Minibinder design against a Chitinophagaceae DUF1579 domain-containing protein

A phenylalanine on a strand, just ahead of a short loop, is the landmark of this site on the DUF1579 domain-containing protein from Chitinophagaceae. Around it lie a helix and further strands carrying several basic side chains. Every structure and binding effect described here is a computed prediction, with no measurement behind it.

Target sequence: MKYFLFVVLLFPLLLSAQNNKRPRCADQPVYRQFDFWVGDWEVFAPNGQKAGTSKVERLLDSCVLLENWQSVSGSSGKSFNTFNGAKAKWQQYWVDNSGGVTEYLNGRFENGAMIMETEKIPLPDQSFRIMRMTFTPLSKDKVRQHGESSTDNGKNWKTDFDLEYRRTK

Starting binder, a helical protein of 80 residues: DDERDERDADELERAFRAGDDARITELAQRAPGAIYLLAYRLAKSNPEDYRAFLRVMLERTTDEDARMFLRINLASAESS

Each step applies mutations to the template, the best binder so far.

Step 1. In the D2I+D5Y+L37I+N73Q variant, the interaction with the target is predicted to weaken. Binder D2 gives up a salt bridge to target K142, and glutamine may be too long to keep N73's hydrogen bond to the target's G112 backbone. No reliable pose emerges, so these explanations are inferences.

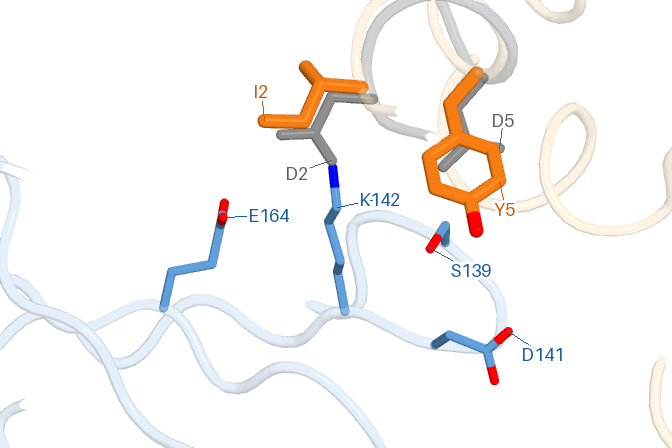
D5Y and D2I overlaid on the template pose near target S139, K142 and E164, with old side chains gray, new ones orange and target residues blue. The close-ups each come from a single predicted structure, whose polar contacts are dashed; only those that persist from model to model count as bonds in the text.

Step 2. After D10A+Y40S+M57S+S76D, the binder is expected to lose affinity relative to the template. Its placement becomes uncertain. Binder Y40 lies against target T136 and hydrogen-bonds to R144, a reach serine lacks. Binder S76 bonds to the target's F109 backbone, while D10 and M57 make no lasting contact. Any of the four mutations could contribute.

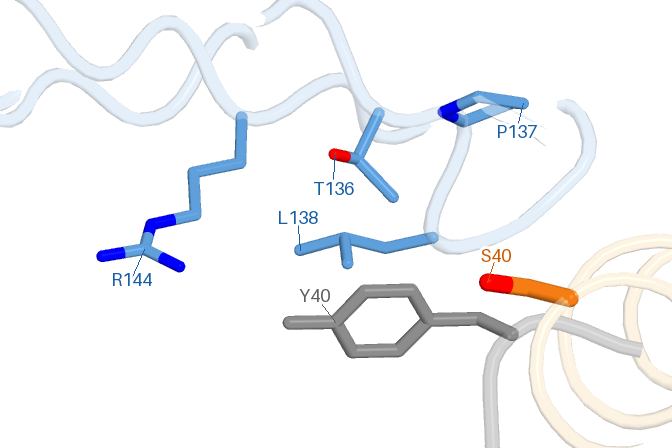
Y40S beside target T136, P137, L138 and R144.

Step 3. The binder with D2E+L37K+Y40I+F69E is a weaker predicted hit than the template. It has no dependable pose. Isoleucine cannot supply binder Y40's hydrogen bond, and F69E puts a charge where a ring meets target F109 and P137, probably a poor fit for that nonpolar surface.

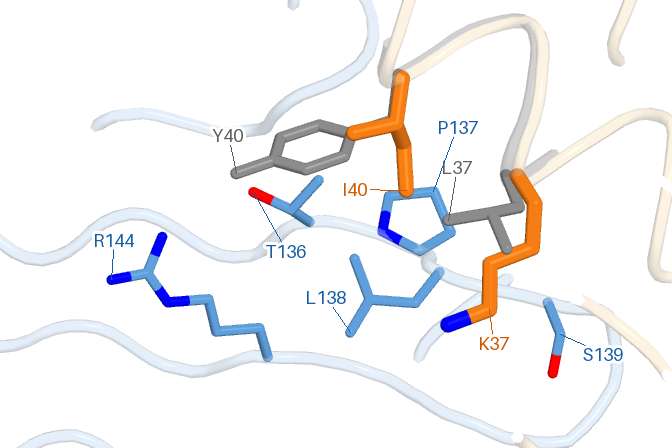
Y40I and L37K overlaid on the template pose near target T136 to S139 and R144.

Step 4. With D5N+D65W, the modelled interaction weakens. Binder D5 only grazes target S139 and K142, but D65 forms a salt bridge with target K140. Removing both negative charges beside these lysines may be why the binder finds no settled position.

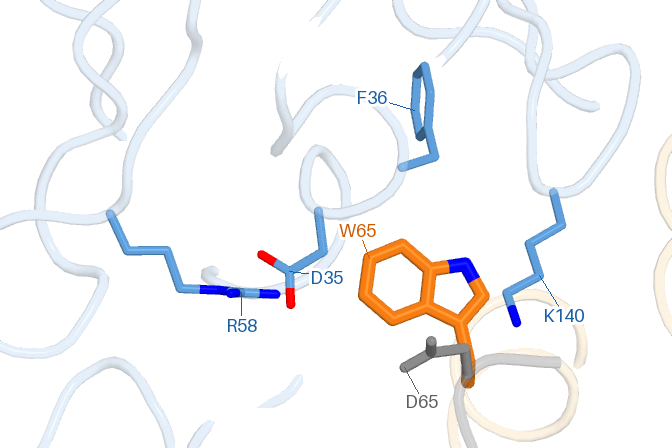
D65W with target D35, F36, R58 and K140.

Step 5. After D2Y+F69M, predicted affinity falls below the template's. The pose is unresolved. Tyrosine cannot form binder D2's salt bridge to target K142, and flexible methionine may cover target F109 and P137 less well than a flat ring.

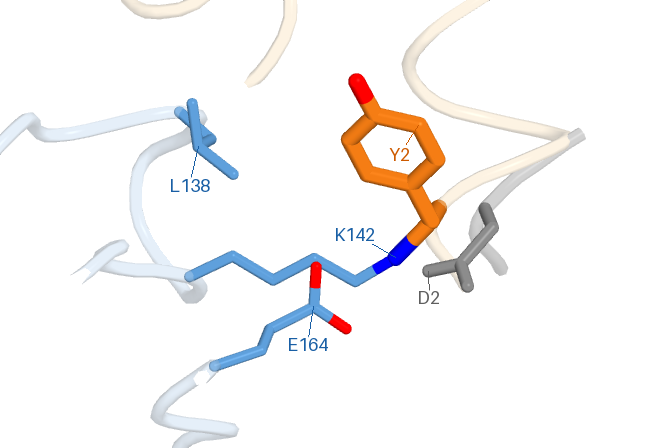
D2Y near target L138, K142 and E164.

Step 6. The Y36F+L37M binder is computed to be a weaker hit. Binder Y36 rests on target P137, S139 and K140, and L37 makes a backbone-to-backbone hydrogen bond with target L138. Both could in principle survive such mild mutations, so the contacts do not explain why the pose becomes unreliable.

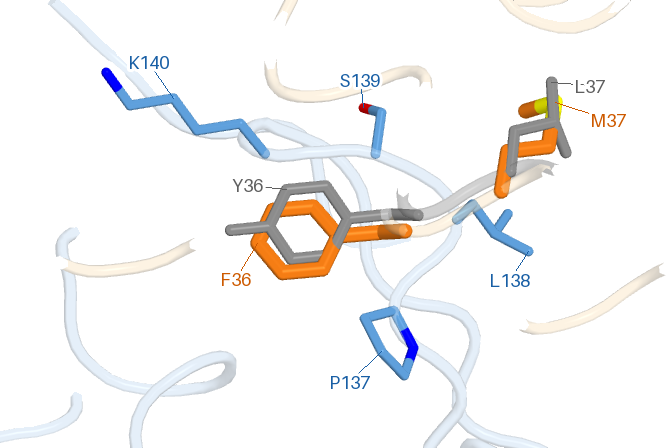
Y36F and L37M along target P137 to K140.

Step 7. In the E6R+A43S+Y50F+M68T variant, the predicted interaction is weakened. Binder A43 and Y50 sit against target N111, and M68 against target R32. Y50F removes the hydroxyl that likely bonds to the target's G112 backbone, but with several mutations and no trustworthy pose, the cause stays open.

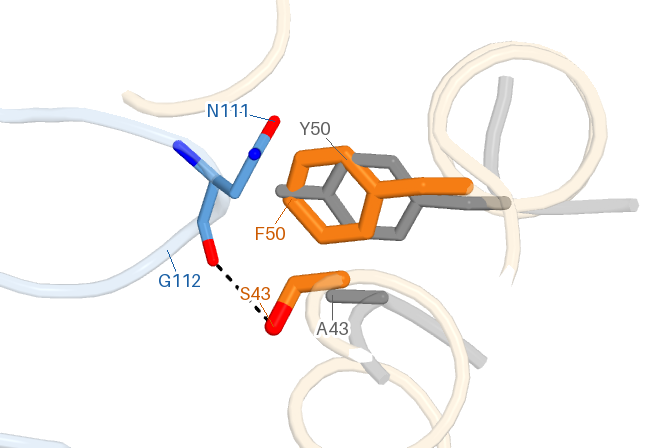
Y50F and A43S beside target N111 and G112.

Step 8. After L12V+R17K+F69W+S76D, the binder shows a predicted gain in affinity. Binder S76's bond to the target's F109 backbone gives way to D76 lying against target F109, E110 and N111 and bonding to the N111 and G112 backbone. Carboxylates suit the backbone NH groups of such loops. The pose shifts: binder M68 reaches target P29, S80 bonds to target N111, and D2 leaves target K142. Binder V12, K17 and W69 have no persistent contact. D76 is a plausible contributor, but it is not isolated and also appears in step 2's predicted loss. All four mutations enter the template.

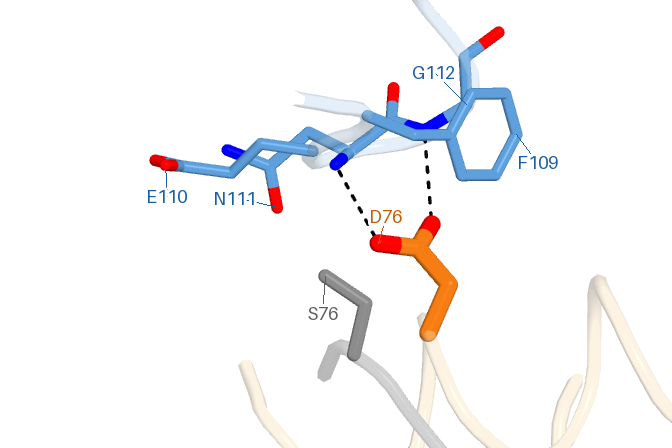
S76D at target F109, E110, N111 and G112.

Step 9. The binder with Y36M+D65S+M68Y+I72Y is a far weaker predicted hit. No credible pose remains. Binder I72 nestles among target P29, R32, Q33 and F109, with M68 alongside, and two tyrosines may crowd that space. Y36M also removes the ring lying on target K140.

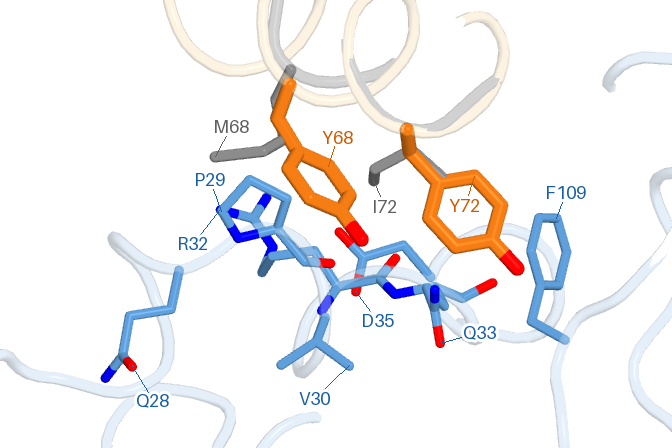
I72Y and M68Y overlaid on the template pose near target P29, R32, Q33 and F109.

Step 10. With Y36R+D76H, the interaction is predicted to weaken sharply. Placement is again uncertain. Histidine replaces the carboxylate that holds the target's N111 and G112 backbone, while arginine brings positive charge toward target K140. Either could be costly.

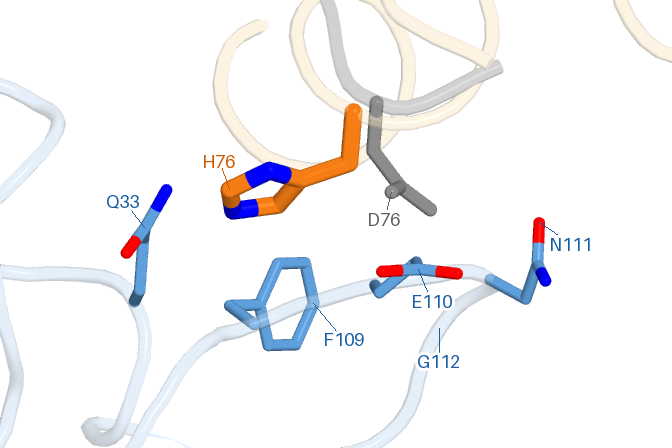
D76H overlaid on the template pose near target Q33 and F109 to G112.

Step 11. After S80R, the binder is expected to lose affinity. Binder S80 hydrogen-bonds to target N111, whereas arginine only brushes it. In this pose, the long side chain apparently gives up a bond without finding a replacement.

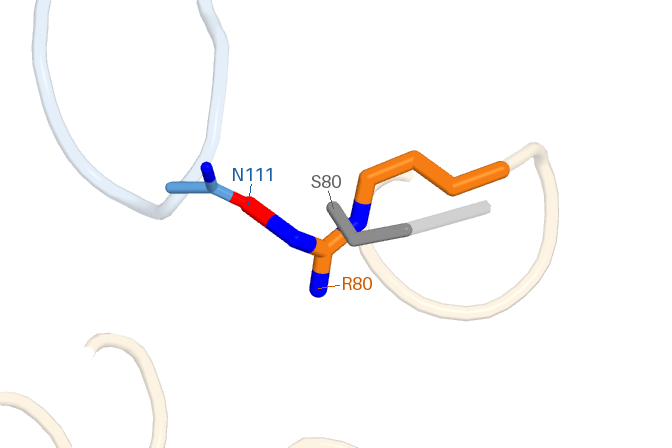
S80R next to target N111.

Step 12. The Y40F+D76N binder is modelled as a much weaker hit. It lacks a reliable pose. Binder Y40, here against target P137 and S139, loses its hydroxyl, and D76 loses its charge at the target's N111 loop. Both mutations nearly preserve shape, which suggests that polar chemistry matters at one or both positions.

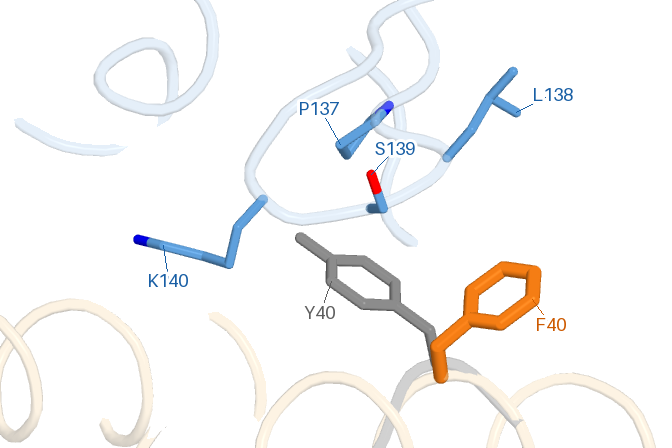
Y40F overlaid on the template pose along target P137 to K140.

Step 13. In the N73S variant, the predicted interaction is strengthened. Binder N73 only skims target F109, and serine lightly touches F109 and G112, so local contacts explain little. The smaller side chain may let the binder reseat. Binder D2 and D5 now form salt bridges with target K142, although D2 also nears the like-charged target E164. Binder W69 bonds to the target's G112 backbone, while M68 and I72 leave target P29. N73S joins the template.

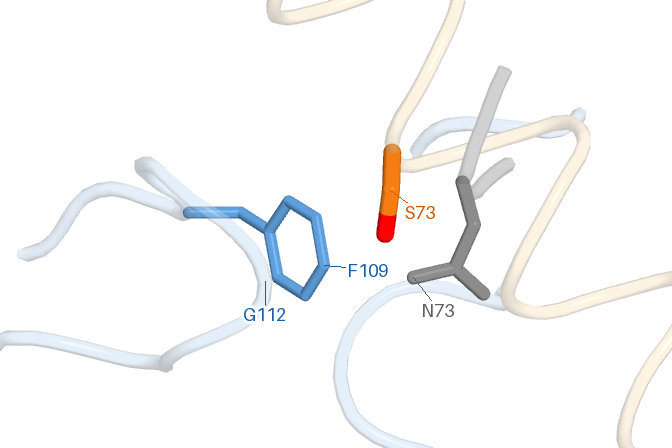
N73S beside target F109 and G112.

Step 14. After A43Y+M68E+W69I+S73Q, computed affinity drops far below the template's. The pose is unresolved. Isoleucine lacks the ring and NH with which binder W69 covers target G112 and P137 and bonds to G112. Larger residues at binder positions 43 and 73 may also crowd the target loop, and M68E alters the packing against target R32.

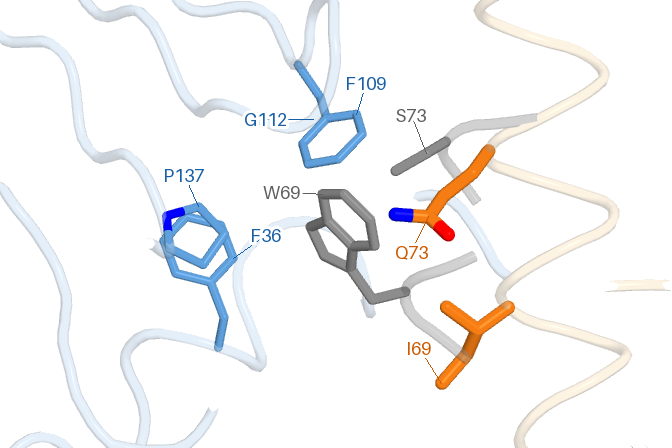
W69I and S73Q overlaid on the template pose near target F36, F109, G112 and P137.

Step 15. The binder with G33K+Y36L+A43F+D63M is a far weaker predicted hit. It has no well-defined placement. Target K140 loses its salt bridge partner, binder D63, and may face a new lysine. Binder Y36's ring no longer spans target P137 to K140, and A43F adds bulk against target N111. These effects cannot be separated.

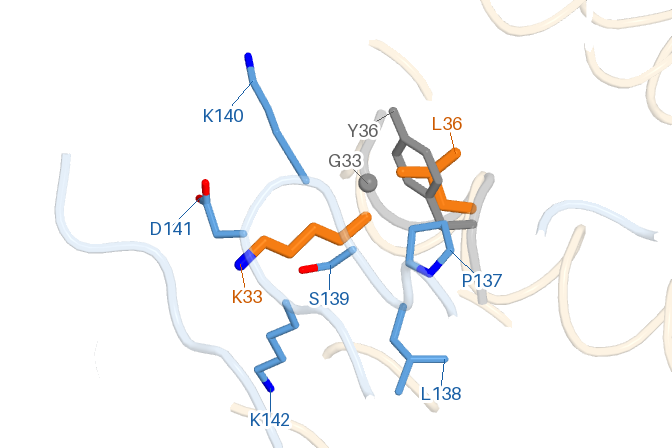
Y36L and G33K overlaid on the template pose along target P137 to K142.

Step 16. With I72L+S80R, the modelled interaction strengthens. Leucine keeps binder I72's contacts with target R32, Q33 and F109 and adds P29, perhaps because it branches farther from the backbone. Binder S80 has no stable contact in this template, so unlike in step 11, arginine has no bond to displace. It settles against target E110, as does binder D76. Neither mutation is isolated here, and both are carried forward.

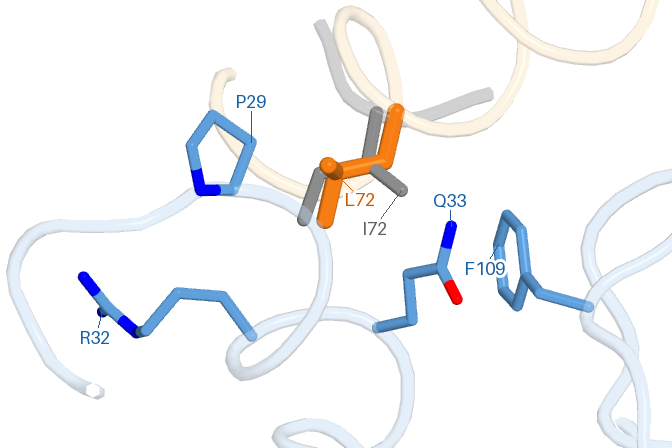
I72L among target P29, R32, Q33 and F109.

The best design overall carries L12V+R17K+F69W+I72L+N73S+S76D+S80R. It is predicted to bind far better than the starting binder, with a confidently modelled interface.

Final sequence: DDERDERDADEVERAFKAGDDARITELAQRAPGAIYLLAYRLAKSNPEDYRAFLRVMLERTTDEDARMWLRLSLADAESR

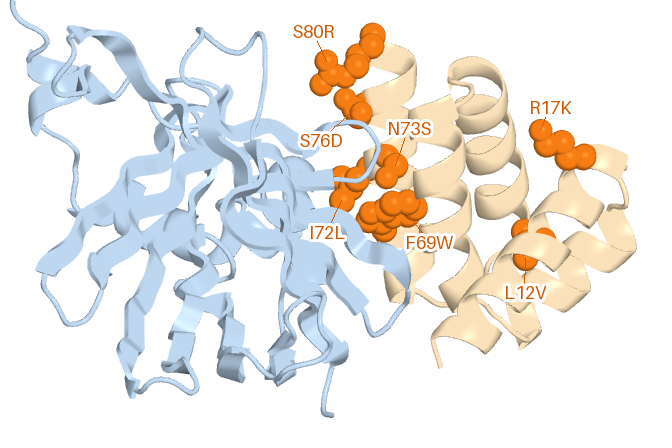
The final complex, with the target pale blue, the binder pale orange and side chains that differ from the start as orange spheres.

The predictions favor a binder that surrounds target F109 and hydrogen-bonds to the adjoining N111 and G112 backbone. The preferred combination is aspartate at binder position 76, tryptophan at 69, tyrosine at 50 and small residues at 43 and 73. Leucine at 72 and methionine at 68 cover the neighboring target helix around R32. Arginine at 80 depends on context.

Along target T136 to K142, the predictions favor binder tyrosines at 36 and 40, the latter bonding to target R144, and the backbone bond from binder L37 to target L138. Acidic residues at binder positions 2, 5 and 63 pair with target K142 and K140. They disfavor removing these rings or charges, neutralizing binder D76, or adding bulk at binder positions 43, 68, 72 and 73, though most of that evidence comes from combined mutations.